The starting design is an antibody Fv modelled against bacterial small ribosomal subunit protein uS5. Every structure and outcome here is a computed prediction rather than a measurement.

Target: MNQRNRGARSRRDRDERPRSEFDQKTLQVRRVTRVTSGGKRFNISIVLAIGNHRGSVGIGTGKGLDTALALDKALKSAKKNLLLIPVTKTMSIPHRVESKYGSAEVLIMPAPRRGNIAGSAMRSIFNLAGLKDINSKILSGSKNKLNIARATIEALRKLKPVKK

Starting design: VH: EVQLVQSGGGLVKPGGSLRLSCAASGITISDYHMSWVRQAPGKGLEWVSVIRINGNTYYADSVKGRFTISRDNSKNTLYLQMNSLRAEDTAVYYCARHRGGGSAGMRMDYWGQGTLVTVSS VL: DIQMTQSPSSLSASVGDRVTITCRASQSILLDLNWYQQKPGKAPKLLIYAALRLQSGVPSRFSGSGSETEFTLTISSLHPDDFATYYCQQADINNGYTFGQGTKVEIK

Co-folded model of the target and the binder:
């Protein structure tokens, strides 16, 4: 009998991944006025993008009395709203999409062998998702980082996997 | 527990080639971004290259076209292929693991011991 | 490319002194800044990440602050073990990982 099972915990057991580790990119840090029962206060407001470089990306916001607190809240917010992108085998996207959010309108399309071509907020989202070879354009005049980020997420949400 | 053990350095003539290796244990390198960082004698740190989790590679302008970062996941080893070497490439080369969870650009929280490359006639 | 400029290039200090090192980015990097310590012949050691967060195992006398383009590393009370060279590094996922030129902290 060689079921001595010395290999039960072989190096081939691969079910543990660092799935909780998301890269983060702060897209915006602002001081904002907050009105409380005790008068006006100043908070830090953060827009945060997160991603695992394997097709998942999220956007979150947070406010707090200091940057660390605001960042922790933004991370929690982003994790609740993760998007899983139907990436191609080359980690690109299967087709062109566009969307609006507030004053922001974005267009996203595959760009074979061209790397990621994007403005900074969109580029951060594509990189965090692990996307390759994406072209994009901001079709509106908006400079609002949160609206651009959310428009990008809504456009990516429209992607359909290859199979229908 | 986490260890990055480097090898492959040495003396090479200008125009020559060399491949650096960084063998990892205690982690699976494909789960992390991995970088090479160099330090010329008496000088500061200079980032050289990264391979991301998704396999994308990026290079500092000073080495683009001459250096190639790669990994062999079956050997859990990171490589830097250096071609067309120049005197100014003389440096100690470090491999480093990036860890997530705070900065999108990642913190380099584990470093190899460093490997000296000398490019001289 | 994002340039990272440290100030001062070197400083002399005594044990117990408060030491402040600054780092300036050529454009906003928001919070994407790390600080490293390096002793001669050794690999760098991470101290601070995300501009303000202390790496596990680093003494609490080290702290980081700042955002956007201006960042500070502070050692509240210098220890003999703190004589080293310190580097800031921008860590933006959209760019390379540019280091500052370094600040050498020497015993007075």
């Amino acid at each position: 009998m060689n079921q001595r099972n010395r290999g039960a915990r072989s190096r081939r057991d691969r079910d543990e991944r660092p799935r909780s580790e998301f890269d983060q990119k702060t897209l915006q840090v602002r001081r904002v006025t907050r009105v409380t029962s005790g008068g006006k206060r100043f908070n830090i407001s953060i827009v945060l993008a997160i991603g695992n470089h394997r097709g998942s990306v999220g956007i979150g916001t947070g406010k707090g009395l200091d940057t660390a607190l605001a960042l922790d809240k933004a991370l929690k917010s982003a994790k609740k709203n993760l998007l899983l992108i139907p990436v191609t085998k080359t980690m690109s996207i299967p087709h062109r999409v566009e969307s609006k959010y507030g004053s922001a309108e974005v267009l996203i399309m595959p760009a074979p062998r061209r790397g990621n071509i994007a403005g900074s907020a969109m580029r951060s989202i594509f990189n965090l998702a692990g996307l390759k070879d994406i072209n994009s354009k901001i079709l509106s005049g908006s400079k609002n980082k949160l609206n651009i980020a959310r428009a990008t997420i809504e456009a990516l949400r429209k992607l359909k996997p290859v199979k229908k | 527990e986490v260890q990055l053990v480097q090898s492959g350095g040495g003396l090479v003539k200008p125009g020559g080639s060399l491949r650096l290796s960084c063998a990892a244990s205690g982690i699976t390198i494909s789960d992390y971004h991995m970088s090479w960082v160099r330090q010329a004698p008496g000088k500061g740190l200079e980032w050289v290259s990264v391979i991301r989790i998704n396999g994308n590679t990026y290079y500092a302008d000073s080495v683009k076209g001459r250096f190639t970062i790669s990994r062999d996941n079956s050997k859990n080893t990171l490589y830097l292929q250096m071609n067309s070497l120049r005197a100014e490439d003389t440096a100690v080369y470090y491999c480093a693991r990036h860890r997530g969870g705070g900065s999108a650009g990642m913190r380099m929280d584990y470093w190899g011991q460093g490997t000296l490359v000398t490019v001289s006639s | 490319d994002i340039q990272m400029t440290q100030s001062p290039s070197s400083l002399s200090a005594s044990v117990g002194d408060r030491v402040t090192i600054t780092c300036r980015a050529s454009q906003s990097i928001l919070l994407d800044l790390n600080w490293y310590q390096q002793k001669p012949g050794k690999a760098p050691k991470l101290l601070i990440y995300a501009a303000l967060r202390l790496q596990s195992g680093v003494p609490s006398r080290f702290s980081g602050s700042g955002s956007e383009t201006e960042f500070t590393l502070t050692i509240s009370s210098l220890h003999p073990d703190d004589f080293a060279t310190y580097y800031c590094q921008q860590a933006d996922i959209n760019n390379g990982y540019t280091f500052g030129q370094g600040t050498k902290v020497e015993i007075k």

Numbering runs sequentially along each chain, not by an antibody scheme. The heavy-chain loops meet target E21 to D23, H53, R54 and K132. The light-chain loops cover the target strand from K25 to V29 and the helices bearing T67 and N127. Each mutant is built on, and compared with, the best design so far, called the working design.

## Light-chain D32P + I93P

Q: Light-chain D32 forms a salt bridge with target K25, and I93 rests against target H53, N127 and L128. Is D32P + I93P predicted to lose affinity?

A: Yes, a great deal, and the model cannot place the mutant reliably. Proline removes the charge and restricts the backbone, so either mutation could be responsible.

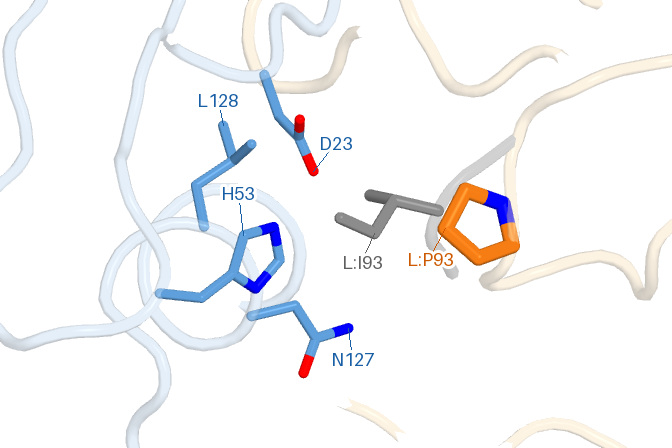
Light-chain I93P on the earlier pose, with the old side chain gray, the new one orange and target D23, H53, N127 and L128 blue. Each close-up shows one of several predicted models, with close polar atoms joined by dashes; the text goes by what most predictions agree on, which may be fewer bonds.

## Heavy-chain D31M

Q: Heavy-chain D31 pairs with target R54. Would D31M tighten or loosen the predicted grip?

A: Loosen it. Methionine still lies against R54, and heavy-chain I27 now reaches target D15, but these contacts apparently do not repay the lost salt bridge.

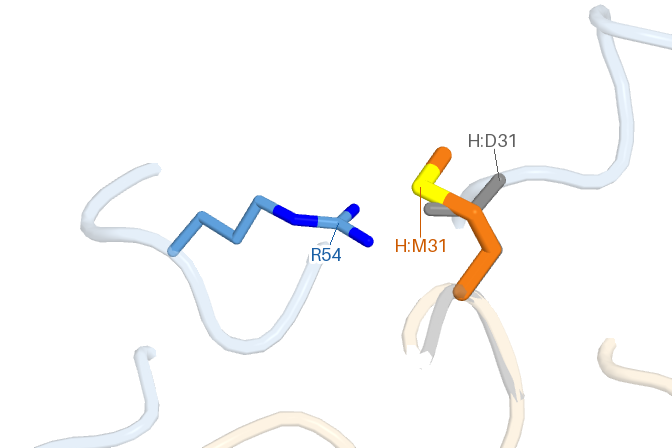
Heavy-chain D31M beside target R54.

## Heavy-chain G105D

Q: Heavy-chain G105, in CDR-H3, only grazes target Q24. Can G105D be regarded as beneficial for predicted engagement?

A: No, it is highly detrimental, leaving no trustworthy pose. So slight a contact explains little; the loop may need glycine's flexibility or small size.

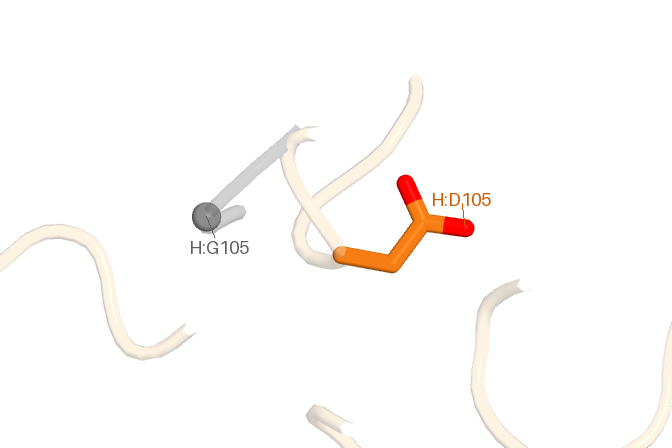
Close-up of heavy-chain G105D.

## Heavy-chain S103G + light-chain L30R

Q: Heavy-chain S103 brushes target Q24, while light-chain L30 lies on target T26, L27 and V29. Is S103G + L30R expected to keep, gain or lose binding?

A: Likely to gain binding, and it becomes the working design. The G103 backbone hydrogen-bonds to Q24. R30 stays against T26 and hydrogen-bonds to the L27 backbone. These bonds may outweigh the arginine's closeness to positively charged target K145, though the credit cannot be divided.

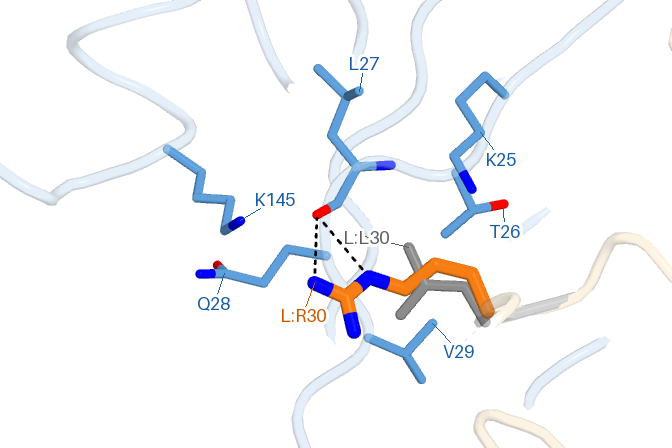
Light-chain L30R with target K25 to V29 and K145.

## Heavy-chain M106I + light-chain R30L

Q: Heavy-chain M106 leans on target D23, and light-chain R30 touches target T26 and bonds to L27. Could M106I + R30L boost predicted binding?

A: No, it likely reduces binding. I106 still touches D23, and L30 recovers its original packing but cannot make arginine's hydrogen bond. That loss may matter, as may the branched isoleucine.

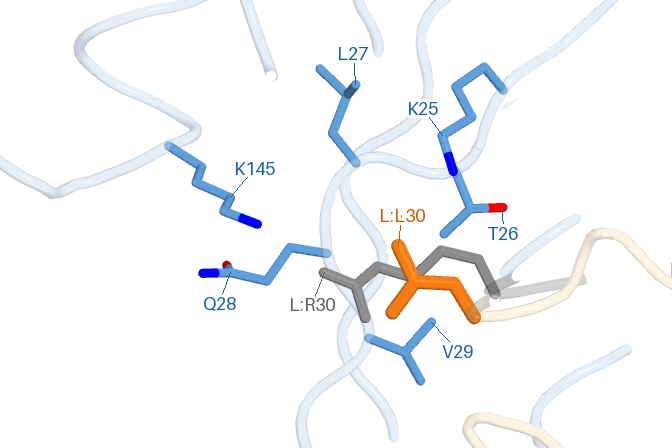
Light-chain R30L with target K25 to V29 and K145.

## Heavy-chain G103A + light-chain R53E

Q: The heavy-chain G103 backbone bonds to target Q24, and light-chain R53 pairs with target D72. Does G103A + R53E lose affinity in the model?

A: Yes, severely, and its placement becomes uncertain. Glutamate would face another acid in D72, making repulsion plausible, but alanine could also disturb CDR-H3.

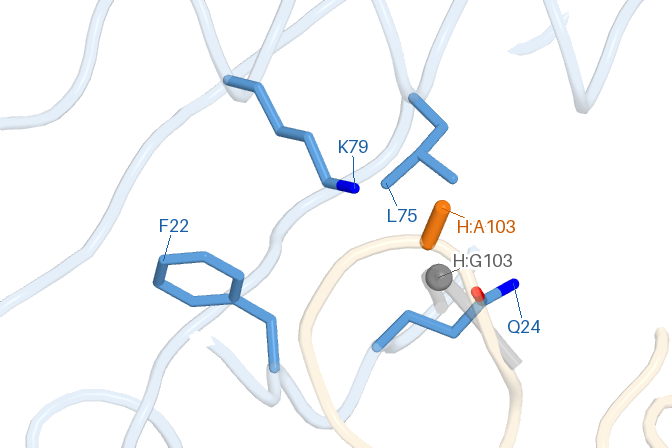
Heavy-chain G103A with target F22, Q24, L75 and K79.

## Heavy-chain N56H + R99K

Q: Heavy-chain N56 touches target K132, and R99 makes a salt bridge with target E21. Would N56H + R99K tighten or loosen the modelled grip?

A: Loosen it greatly, with no dependable pose. Lysine keeps the charge but lacks arginine's reach and broad hydrogen-bonding tip. That may be the cause, or the histidine ring may fit poorly.

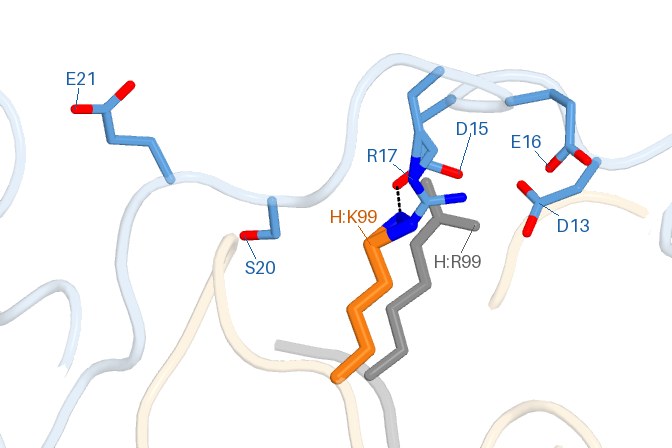
Heavy-chain R99K with target D15, E16, R17 and E21.

## Heavy-chain R99Y

Q: Heavy-chain R99 both rests against target E21 and pairs with its charge. Is R99Y predicted to benefit engagement?

A: No, it is strongly detrimental. Tyrosine still touches E21 and hydrogen-bonds to it, suggesting that a neutral partner cannot replace the salt bridge.

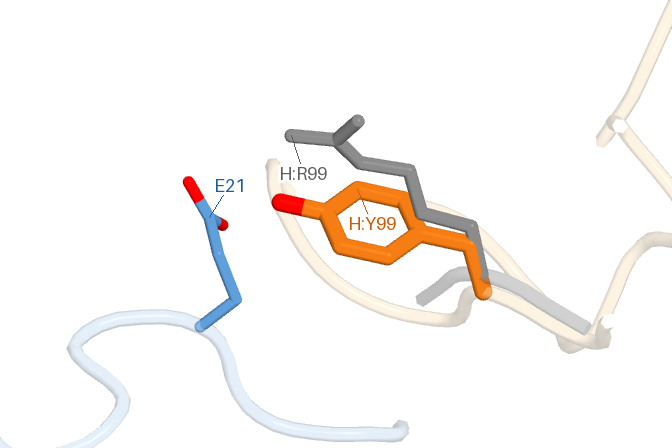
Heavy-chain R99Y beside target E21.

## Heavy-chain R99Y + G100D

Q: Next to heavy-chain R99 and its bridge to target E21, G100 skims target E21, F22 and D23. Should we expect R99Y + G100D to keep, gain or lose binding?

A: Likely to lose much of it, and no convincing pose emerges. R99Y is already costly alone, and an aspartate near two target acids seems unlikely to compensate.

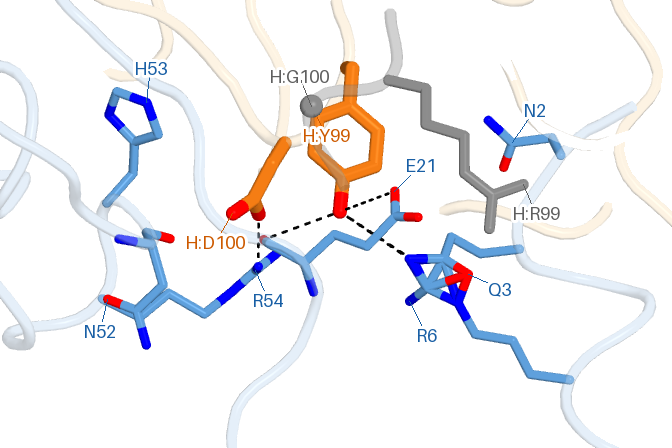
Heavy-chain R99Y + G100D with target E21, N52, H53 and R54.

## Heavy-chain N56Q + light-chain I93R

Q: Heavy-chain N56 contacts target K132, and light-chain I93 now sits against target K25 and H53. Could N56Q + I93R boost computed binding?

A: No, it likely reduces binding sharply, and the pose is unresolved. A long, positive side chain beside K25 is a reasonable suspect, although the glutamine may contribute.

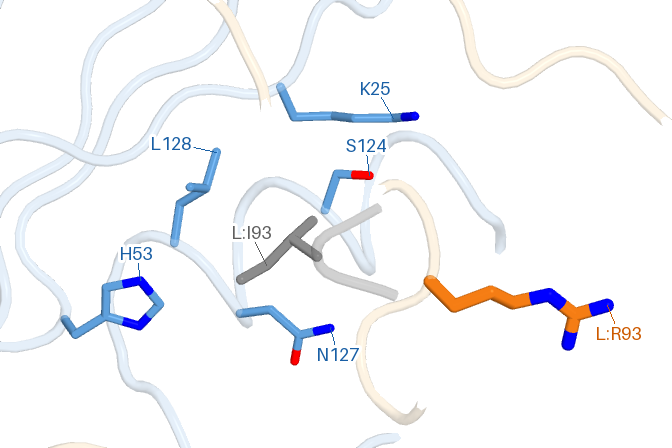
Light-chain I93R with target K25, H53, S124, N127 and L128.

## Light-chain D92V

Q: Light-chain D92, like D32, forms a salt bridge with target K25. Is D92V predicted to lose affinity?

A: Yes, heavily, and the model finds no reliable placement. Valine cannot balance the lysine's charge, and D32 alone is apparently not enough.

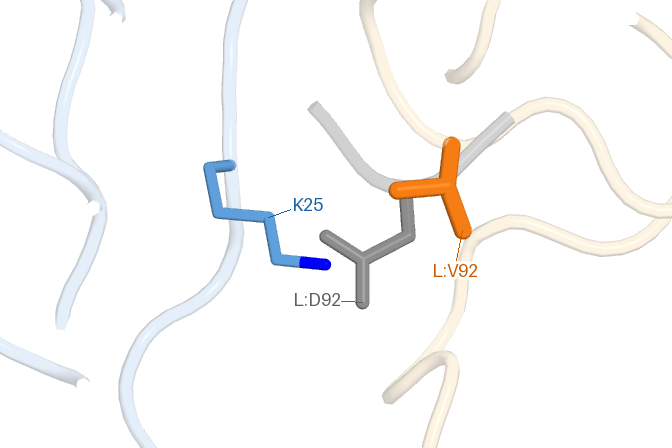
Light-chain D92V beside target K25.

## Heavy-chain A104G

Q: Heavy-chain A104 hydrogen-bonds through its backbone to target Q24. Would A104G tighten or loosen the predicted grip?

A: Tighten it, so this mutation joins the working design. G104 makes only glancing contact with Q24, so the contacts do not explain the gain. Glycine may let the loop adopt a more comfortable shape.

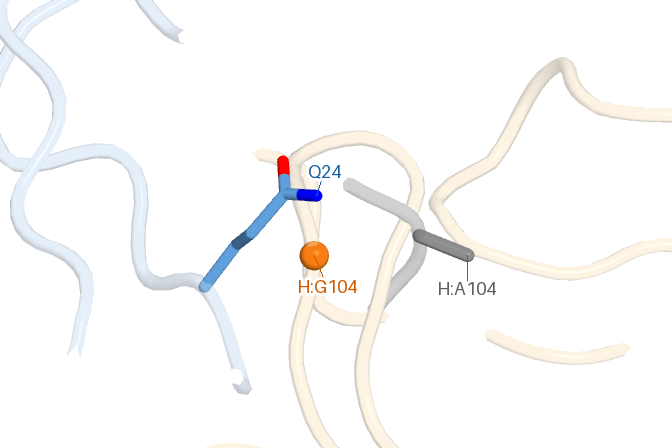
Heavy-chain A104G beside target Q24.

## Heavy-chain G104S + light-chain I93A

Q: Heavy-chain G104 lightly touches target Q24, while light-chain I93 nestles against target H53, N127 and L128. Does the model regard G104S + I93A as beneficial?

A: No, it is very detrimental. S104 restores the backbone bond to Q24, but A93 holds no stable contact with the target. Lost hydrophobic packing, lost loop freedom or both could account for the drop.

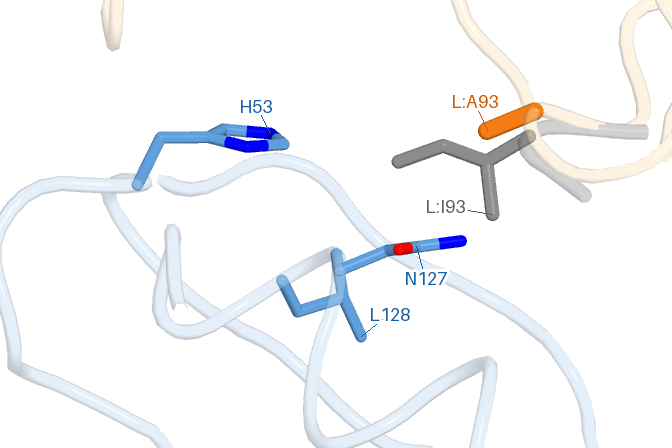
Light-chain I93A with target H53, N127 and L128.

## Heavy-chain H33Q + G104H

Q: Heavy-chain H33 hydrogen-bonds to target D23 and H53 and presses against the latter; G104 grazes target Q24. Is H33Q + G104H expected to keep, gain or lose binding?

A: Likely to lose a great deal, with the pose left in doubt. Removing the ring at 33 may weaken packing, while adding one at 104 may crowd the loop.

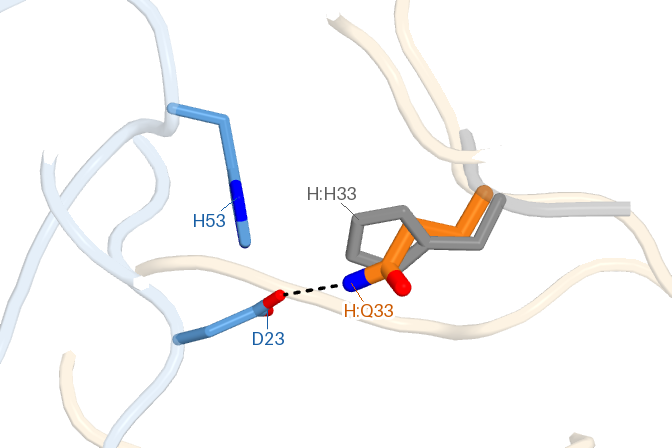
Heavy-chain H33Q with target D23 and H53.

## Heavy-chain H33F + G100F

Q: Heavy-chain H33 bonds to target D23 and H53, and the G100 backbone now also bonds to D23. Could H33F + G100F boost predicted binding?

A: Yes, it likely does, and both mutations are carried forward. F33 packs against H53 without histidine's hydrogen bonds, and F100 spreads across target E21, F22, D23 and H53. The pose shifts: heavy-chain G102 gains a backbone bond to E21 and M106 reaches H53, while S30 loses its bond to target R54. Broader packing probably outweighs the lost bonds, though neither mutation is tested alone.

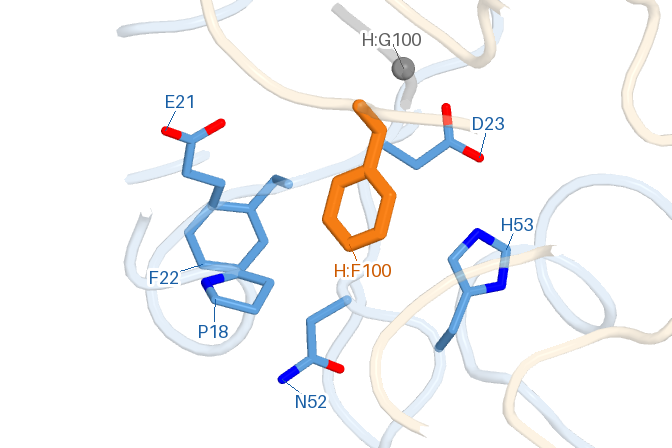
Heavy-chain G100F with target P18, E21, F22, D23 and H53.

## Heavy-chain G26A

Q: Heavy-chain G26, in CDR-H1, only just reaches target R14. Does G26A lose predicted affinity?

A: No, affinity is roughly preserved, and the working design keeps glycine. A26 makes no lasting target contact, and heavy-chain D31 adds a backbone bond to target R54. The position seems peripheral.

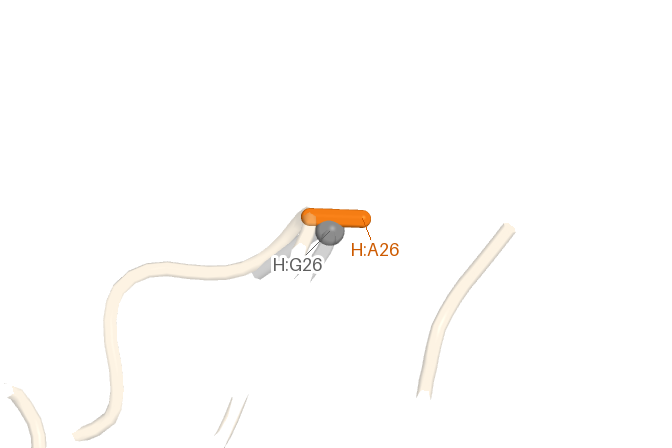
Close-up of heavy-chain G26A.

## Heavy-chain D31Q + N56S

Q: Heavy-chain D31 now touches target P18 and pairs with target R19 and R54, while N56 rests on target K132. Would D31Q + N56S tighten or loosen the modelled grip?

A: Neither, likely, and the working design stays. Both new residues barely reach the target. Heavy-chain N54 picks up target M91, but heavy-chain G102 and light-chain R30 and L31 lose contacts. The level outcome is hard to explain from these changes, but suggests that the salt bridges at 31 are dispensable in this setting.

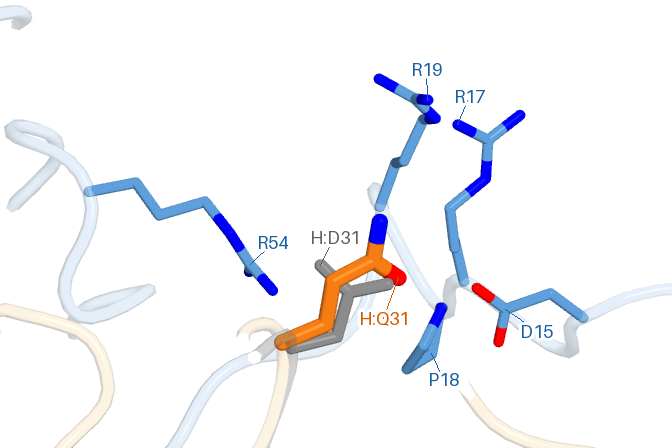
Heavy-chain D31Q with target D15, R17, P18, R19 and R54.

## What the predictions favor

The best design carries heavy-chain H33F + G100F + S103G + A104G and light-chain L30R. It is predicted to bind far better than the start, with a confidently modelled interface.

Final design: VH: EVQLVQSGGGLVKPGGSLRLSCAASGITISDYFMSWVRQAPGKGLEWVSVIRINGNTYYADSVKGRFTISRDNSKNTLYLQMNSLRAEDTAVYYCARHRFGGGGGMRMDYWGQGTLVTVSS VL: DIQMTQSPSSLSASVGDRVTITCRASQSIRLDLNWYQQKPGKAPKLLIYAALRLQSGVPSRFSGSGSETEFTLTISSLHPDDFATYYCQQADINNGYTFGQGTKVEIK

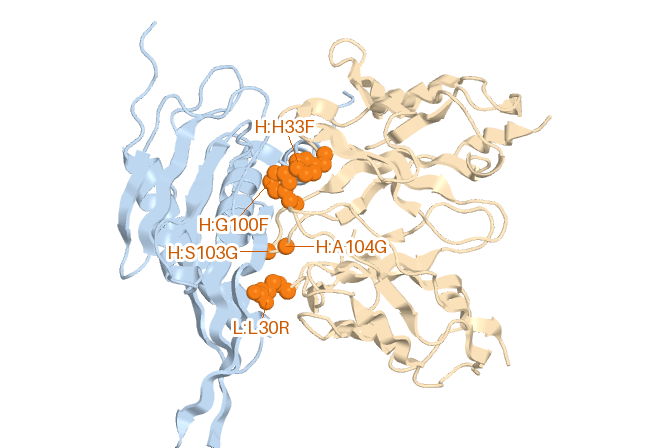
The final complex, with the target pale blue, the binder pale orange and the changed side chains as orange spheres.

The predictions favor matched charges, most clearly arginine at heavy-chain 99 for target E21 and aspartate at light-chain 92 for target K25. Light-chain D32 facing K25, R53 facing target D72 and hydrophobic I93 also look worth keeping, although each changes only alongside another mutation.

They favor phenylalanines at heavy-chain 33 and 100 together, covering target H53 and E21 to D23. They also favor glycines from heavy-chain 103 to 105, beside target Q24, and arginine at light-chain 30, bonding to the target strand. The evidence for G103 and R30 comes from paired mutations.

Heavy-chain 26 tolerates alanine, and 31 and 56 accept glutamine and serine together, though methionine at 31 is unfavorable. The changes to avoid are those that neutralize the partners of target E21 and K25 or add side chains at heavy-chain 104 and 105, and probably those that shrink, stiffen or charge light-chain 93.